The site on bacterial glutaredoxin 3 poses a mixed chemical problem. Aromatic and aliphatic side chains, spread over helices and loops, lie close to lysines and carboxylates, so a binder must cover nonpolar surface without stranding charged groups. The binder here is a 120-residue nanobody (VHH), numbered sequentially along its chain rather than by an antibody scheme. All structures and effects on binding are computational predictions, not measurements.

Target sequence: MAGVVMYSSYLCVFCWIAKAMLKKKGVQYELKGVPMIMGWKPPVKNYKEMVERTGGQTTVPQIFVDGEYLGDEETMAALEKRGQLDAALKIASA

Starting nanobody: QVQLQESGGGLVQAGGSLRLSCAASGSDLSNDVMGWYRQAPGKEREFVAGISFSGWTDYADSVKGRFTISRDNDTVYLQMNSLKPEDTAVYYCAAISPLSSRQPFSSLYWGQGTQVTVSS

Predicted structure:
Amino acid sequence: MAGVVMYSSYLCVFCWIAKAMLKKKGVQYELKGVPMIMGWKPPVKNYKEMVERTGGQTTVPQIFVDGEYLGDEETMAALEKRGQLDAALKIASA
Amino acid sequence: QVQLQESGGGLVQAGGSLRLSCAASGSDLSNDVMGWYRQAPGKEREFVAGISFSGWTDYADSVKGRFTISRDNDTVYLQMNSLKPEDTAVYYCAAISPLSSRQPFSSLYWGQGTQVTVSS
Repeated sequence: MAGVVMYSSYLCVFCWIAKAMLKKKGVQYELKGVPMIMGWKPPVKNYKEMVERTGGQTTVPQIFVDGEYLGDEETMAALEKRGQLDAALKIASA
Repeated sequence: QVQLQESGGGLVQAGGSLRLSCAASGSDLSNDVMGWYRQAPGKEREFVAGISFSGWTDYADSVKGRFTISRDNDTVYLQMNSLKPEDTAVYYCAAISPLSSRQPFSSLYWGQGTQVTVSS
């Protein structure tokens, strides 16, 4: 249903936390990789896109729902504590 | 500085198992994320599995259900079961600190690699 996109990298603890929250909610998501790898050319396209679409955020993860910026893993954790994460992810209520 | 030493690679028949080890050492380690990448001839290095110091894990889809990453203090293991010829690669241990793990273009520490060859 909702198109969830997460900008992510490998061996990223906070990206793993975000993935786990989405998995627990049964939400399908697309990953856009921004890998952090010594000696490899950076994937500037995805990084530049992330920075532009978030208005300047340079860290991962960053999450979008239907093309609208949601926030990072801390944003999702805060929403979950307030009982608002399902709505933010556009998950249908039971 | 973090130093990583892999071991446990070798030749195995398809369907077999291997267990890779990666011992991490170095003063003032703050690397609480370690993992494995692999590189087959003519291909780019790809993620295989990762583990945090608290036991959080992640796997590439191609190895889920067959590989298990685990941690015993300062050593990380990769148990590889039901091996396929497609798993043939040099396997590299990797490490990164938690603060760096969310910073694109941050450095990973790498081991020297251990060859895994799966014959049909």

Each design is made from, and compared with, the best sequence so far, called the template. Mutations always refer to the nanobody.

The first design carries p.Asp58Glu in CDR2, where the aspartate packs against and hydrogen-bonds to target Trp16 and forms a salt bridge with target Lys19. The modelled interface is essentially unchanged, and the template stays. Glutamate preserves these interactions and also reaches target Tyr10, suggesting that either length of acid fits. In CDR3, Phe105 gains a backbone hydrogen bond to target Met36, while Arg102 loses some contact with target Val60.

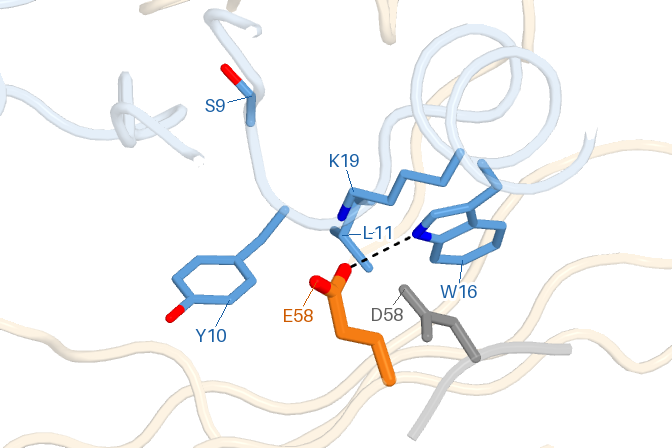
p.Asp58Glu near target Tyr10, Trp16 and Lys19, with the old side chain gray, the new one orange and target residues blue. The close-ups each come from a single predicted structure, whose polar contacts are dashed; the text counts only contacts that most of the models share.

The mutation p.Gly50Pro replaces a CDR2 glycine that only grazes target Leu11 and Trp16. It is predicted to diminish binding and is discarded. No reliable pose emerges; proline may distort the strand by removing a backbone NH, or crowd the space that glycine leaves open.

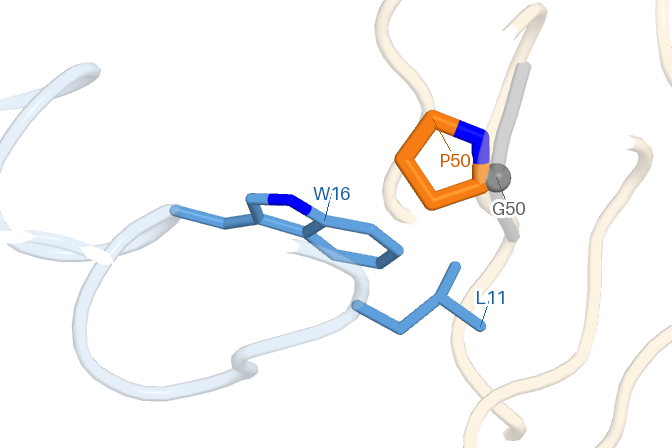
p.Gly50Pro, overlaid on the template pose, beside target Leu11 and Trp16.

The next design pairs p.Gly35Ala in CDR1 with p.Ser52Tyr in CDR2, at small residues that lightly touch target Leu11 and Trp16, respectively. The modelled interface deteriorates, and the template is retained. The complex cannot be placed with confidence. Both mutations add volume where there may be little room, but their effects cannot be separated.

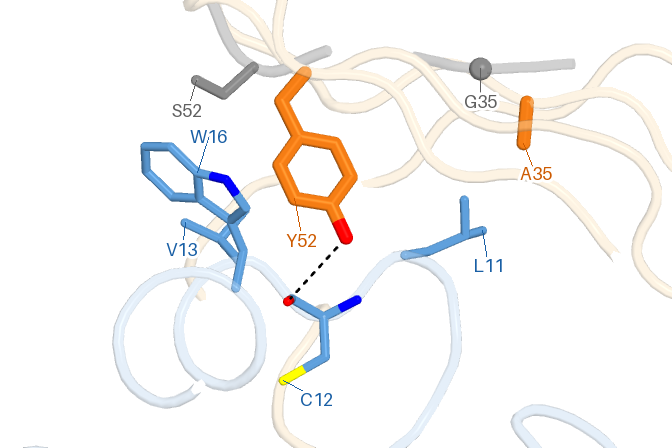
p.Gly35Ala and p.Ser52Tyr with target Leu11, Val13 and Trp16.

Another design combines p.Trp56Ser with p.Asp58Glu. The CDR2 tryptophan lies against Trp16, Ile17 and Ala20 of a target helix, while the aspartate engages target Trp16 and Lys19. Predicted binding holds level, so the template stands. Ser56 touches only Trp16, and Glu58 keeps the salt bridge. A large ring at position 56 therefore seems dispensable, although a new backbone hydrogen bond from Phe105 to target Met36 may compensate.

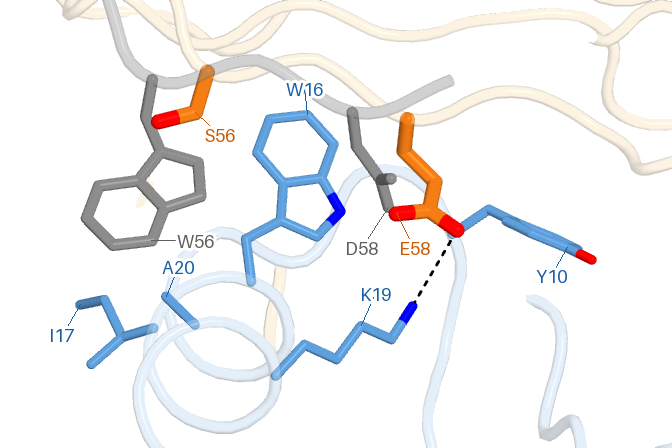
p.Trp56Ser and p.Asp58Glu facing target Trp16, Ile17, Lys19 and Ala20.

In CDR3, p.Arg102His replaces an arginine that packs on target Phe14, Thr59 and Val60, hydrogen-bonds to the Val60 backbone and forms salt bridges with target Asp72 and Glu73. The modelled interface deteriorates, and histidine is not adopted. The pose is uncertain, but a shorter, mostly neutral side chain probably cannot span the nonpolar surface and pair with the acids beyond.

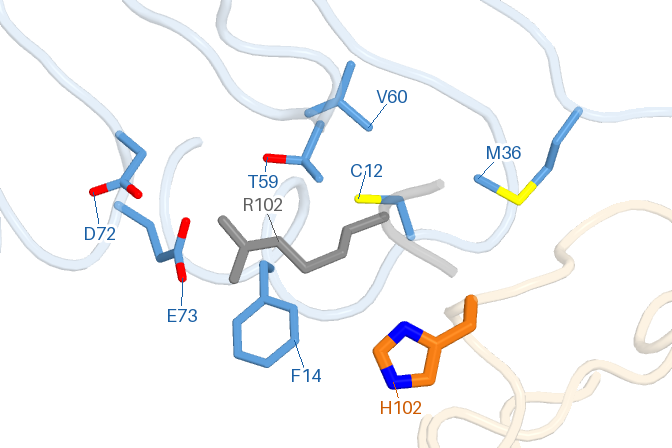
p.Arg102His on the template pose, among target Phe14, Thr59, Val60, Asp72 and Glu73.

Four CDR3 mutations come together in p.Ile96Leu, p.Ser101His, p.Arg102Gly and p.Gln103Glu. Ile96 rests on target Met36, Ser101 skims the target around Cys12 and Val13, Arg102 pairs with the target acids, and Gln103 brushes target Met36 and Thr59. The set is predicted to diminish binding and is dropped. No dependable pose results. Losing the arginine while adding negative charge is a plausible cause, though the other mutations may contribute.

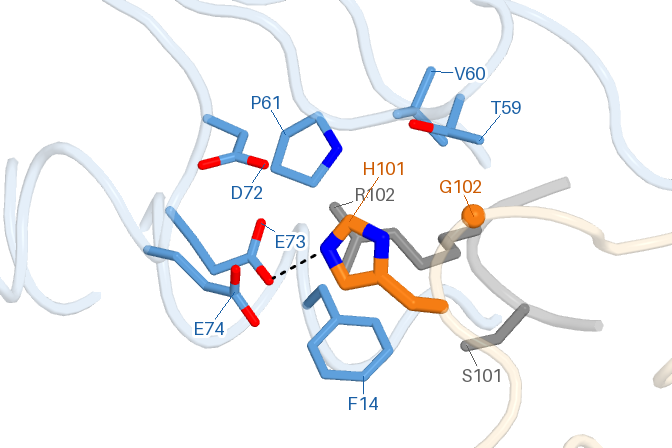
p.Ser101His and p.Arg102Gly near target Phe14, Val60, Asp72 and Glu73.

The mutation p.Ile96Leu is then joined by p.Ser107Glu, altering the packing on target Met36 and a marginal contact with target Met38. The modelled interface deteriorates, leaving the template in place. With no trustworthy pose, it is unclear whether the changed branching or the new charge beside a nonpolar loop is responsible.

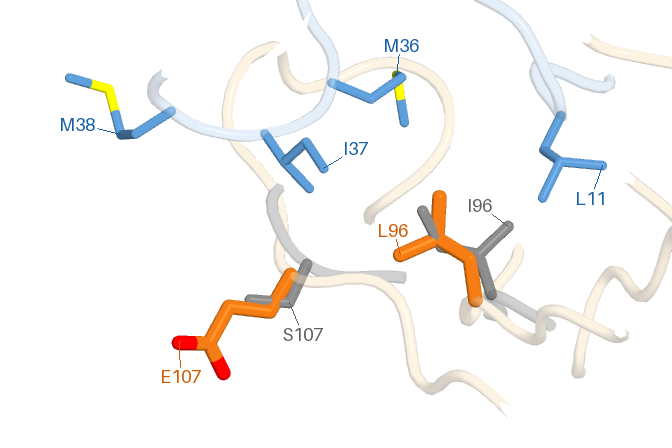
p.Ile96Leu and p.Ser107Glu beside target Leu11, Met36 and Met38.

In CDR2, p.Ile51Glu and p.Ser52Asp put acids at two positions that make only glancing contact with target Trp16. This design is predicted to diminish binding and is set aside. Its docking is unresolved. Carboxylates are costly to desolvate beside an aromatic ring, and removing Ile51 may also weaken the nanobody's own core.

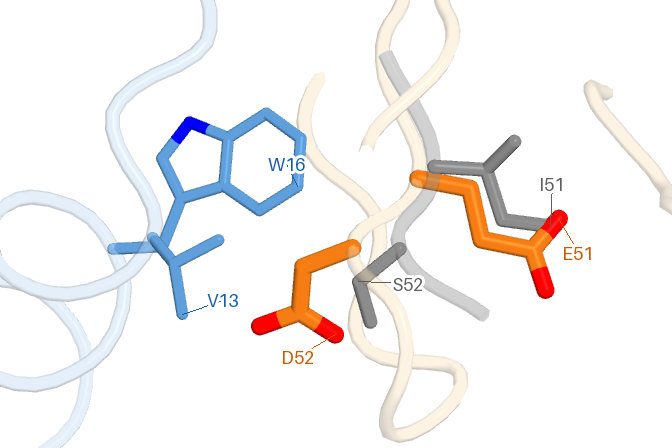
p.Ile51Glu and p.Ser52Asp, superposed on the template pose, with target Val13 and Trp16.

The pair p.Gly50Trp and p.Asp58Pro replaces the glycine near target Leu11 and Trp16 and the acid paired with target Lys19. The modelled interface deteriorates, and neither mutation is kept. No convincing pose is found. Tryptophan may obstruct the target's approach, and proline cannot form the salt bridge; either could account for the result.

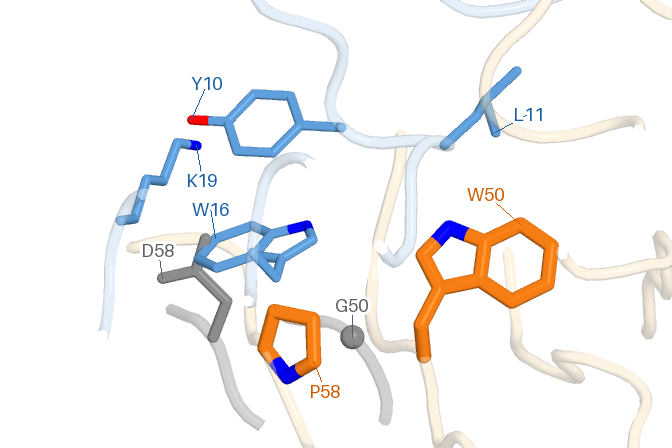
p.Gly50Trp and p.Asp58Pro near target Leu11, Trp16 and Lys19.

The next design carries p.Trp56Leu, p.Asp58Glu, p.Pro98Glu and p.Leu99Ser. Trp56 and Asp58 engage the target helix bearing Trp16 and Lys19; in CDR3, Pro98 scarcely reaches target Phe14 and Leu99 has no persistent contact. The modelled interface improves, and this design becomes the template. Leu56 packs on target Trp16 and Ile17, Glu58 retains the salt bridge, and Glu98 packs on target Val13. Ser99 still has no partner, and Arg102 loses its Asp72 salt bridge and some contact with Val60. A better-seated CDR3 may explain the gain, but no mutation can be credited individually, and p.Asp58Glu alone is neutral.

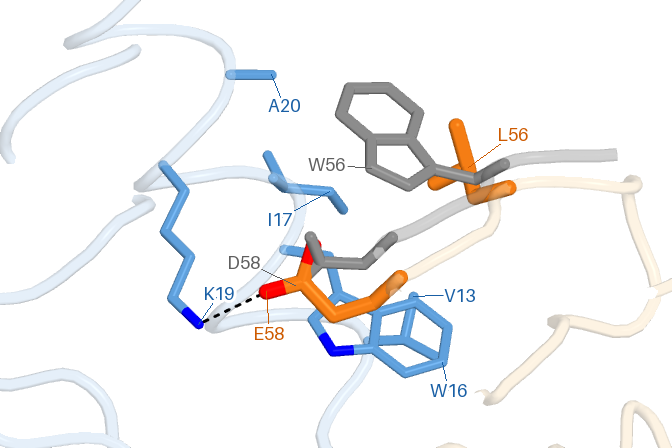
p.Trp56Leu and p.Asp58Glu against target Trp16, Ile17 and Lys19.

On this template, p.Leu56Phe and p.Ser101Ile replace the leucine on target Trp16 and Ile17 and a serine that now hydrogen-bonds to the backbone of target Val13. The pair is predicted to diminish binding sharply and is rejected. The pose is no longer well defined. Because position 56 accommodates both tryptophan and serine in earlier designs, suspicion falls on Ile101, which adds bulk and lacks a hydroxyl.

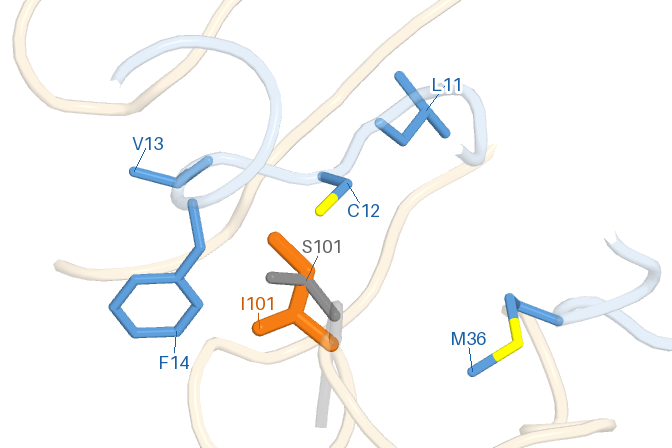
p.Ser101Ile beside target Cys12, Val13 and Phe14.

The mutations p.Asp28Thr and p.Gln103Tyr change a CDR1 residue with no lasting target contact and a CDR3 residue that brushes target Met36 and Thr59. They are predicted to boost binding, and both enter the template. Tyr103 packs on Thr59, whereas Thr28 remains unengaged. The ring probably offers a broader packing surface than glutamine, although removing the charge at position 28 could help indirectly.

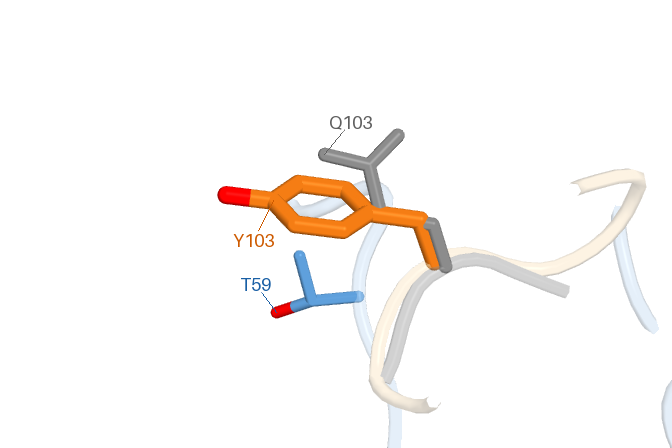
p.Gln103Tyr next to target Thr59.

The adjacent mutation p.Pro104Arg removes a proline nestled against target Val34, Tyr47 and Val60. The modelled interface deteriorates severely, so proline stays. Arginine keeps only the Tyr47 contact, and Phe105 loses its packing on target Pro35. This largely nonpolar recess apparently suits a compact ring, which may also hold CDR3 in shape, better than a long cation.

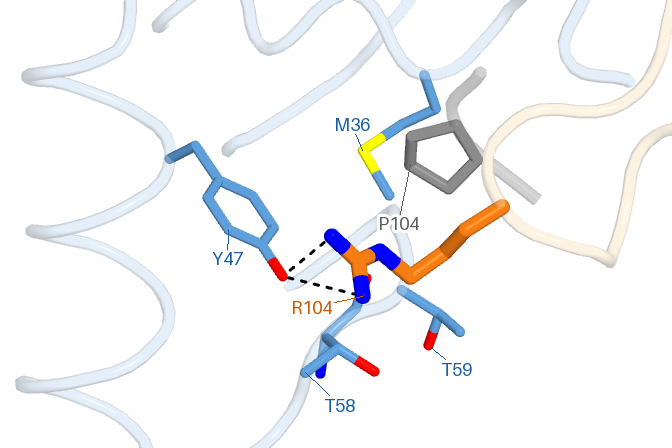
p.Pro104Arg, with the template overlaid on the new pose, near target Met36, Tyr47 and Thr59.

A further design combines p.Val33Phe, p.Leu56Val, p.Ile96Pro and p.Leu108Pro. Val33 in CDR1 packs on target Leu11, Val13 and Trp16, Leu56 on Trp16, and Leu108 on Leu11, while Ile96 lightly touches Leu11 and Met36. Predicted binding falls steeply, and the template is unchanged. No credible pose remains. Phenylalanine could overfill the space at position 33, and two prolines could deform the base of CDR3, but no cause is isolated.

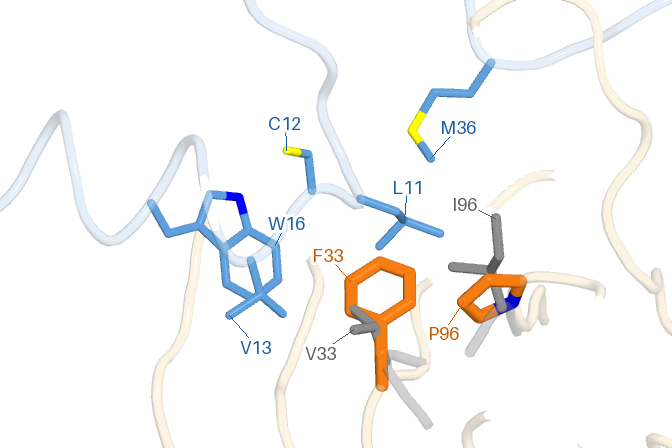
p.Val33Phe and p.Ile96Pro on the template pose, with target Leu11, Val13, Trp16 and Met36.

With p.Ser106Arg, the change falls on a CDR3 serine that just reaches target Met36. The modelled interface deteriorates, and serine is retained. Arginine makes the same slight contact and gains no salt bridge. The contacts do not explain the loss, though an unpaired charge near nonpolar residues may carry a cost.

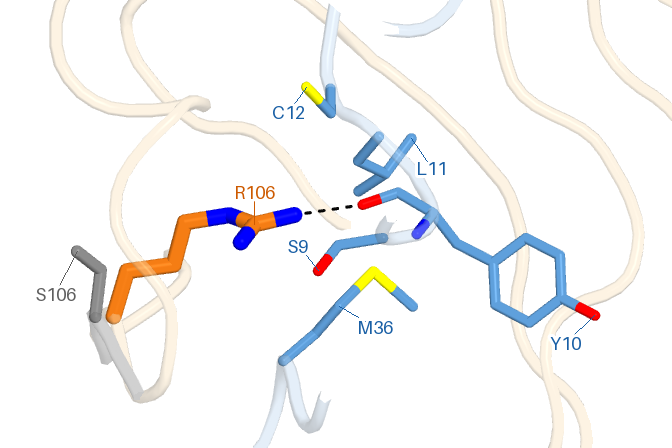
p.Ser106Arg near target Tyr10, Leu11 and Met36.

The mutation p.Phe105Met replaces a ring that packs on target Pro35, Met38, Val44 and Tyr47. The modelled interface improves, making this design the template. Methionine touches only Pro35 and Tyr47, and framework Arg45 shifts from target Trp40 to Ile37. The narrower contact does not itself explain the gain; a flexible side chain may let the neighbouring loops settle more comfortably.

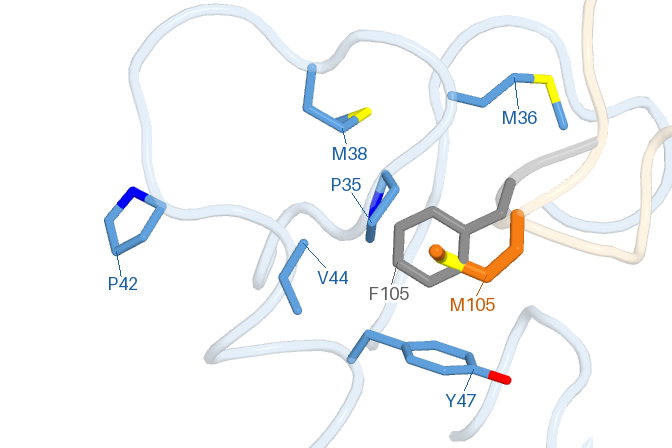
p.Phe105Met among target Pro35, Met38, Val44 and Tyr47.

Another design carries p.Met34Asn, p.Gly50Phe, p.Ser100His and p.Ser101Tyr. Met34 and Gly50 graze target Leu11, with Gly50 also near Trp16; Ser100 has no regular partner, and Ser101 hydrogen-bonds to the target Val13 backbone. The combination is predicted to diminish binding greatly and is not carried forward. Its pose cannot be established. The result fits the earlier losses with larger residues at positions 50 and 101, although replacing the normally buried Met34 could also disturb the fold.

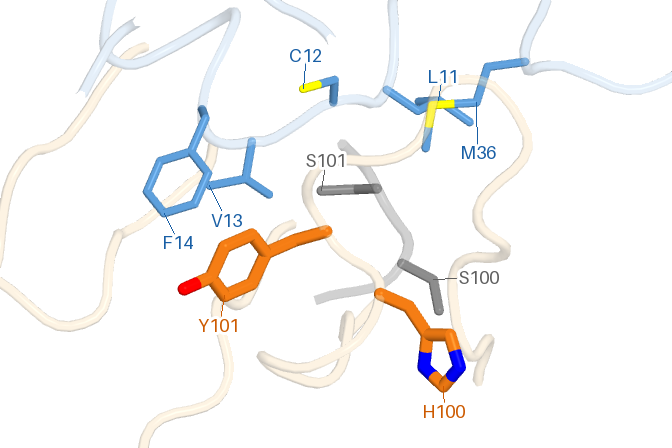
p.Ser100His and p.Ser101Tyr beside target Cys12, Val13 and Phe14.

The best design overall carries p.Asp28Thr, p.Trp56Leu, p.Asp58Glu, p.Pro98Glu, p.Leu99Ser, p.Gln103Tyr and p.Phe105Met. Its modelled interface is much improved over the start, though the predicted structure is only moderately confident.

Final nanobody: QVQLQESGGGLVQAGGSLRLSCAASGSTLSNDVMGWYRQAPGKEREFVAGISFSGLTEYADSVKGRFTISRDNDTVYLQMNSLKPEDTAVYYCAAISESSSRYPMSSLYWGQGTQVTVSS

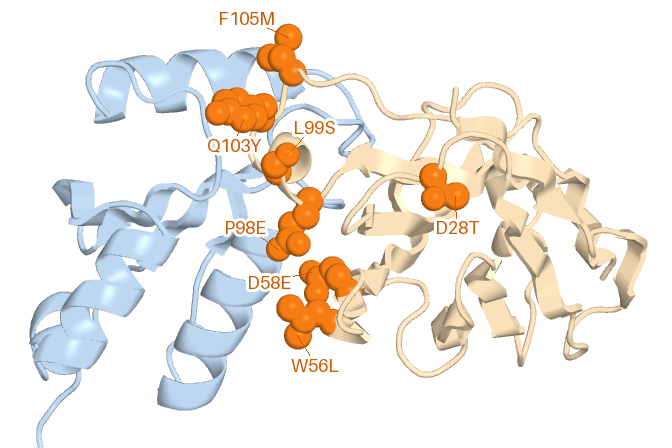
The final complex, with the target pale blue, the nanobody pale orange and side chains that differ from the start as orange spheres.

Against this target, the predictions favor an interface carried mainly by CDR3. Position 102 calls for arginine, which in the final model crosses target Phe14 and Thr59, holds Val60 backbone to backbone, and pairs with Glu73 and Glu74. Position 104 suits proline against target Val34, Tyr47 and Val60, and methionine is preferred to phenylalanine at 105, beside target Pro35. A small hydroxyl at 101 for the target Val13 backbone, tyrosine at 103 on Thr59 and glutamate at 98 on Val13 and Phe14 are also favored, though none is tested alone.

Around target Leu11, Trp16 and Met36, the models favor keeping the aliphatic Val33, Ile96 and Leu108 and the small Gly50 and Ser52. Either acid at 58 pairs with target Lys19, and position 56 need not be aromatic. The predictions argue against proline at 50, arginine at 104 or 106, and replacing Arg102. On the weaker evidence of combined mutations, they also disfavor bulk at 33, 50, 52 or 101, acids at 51 and 52, and prolines at the base of CDR3.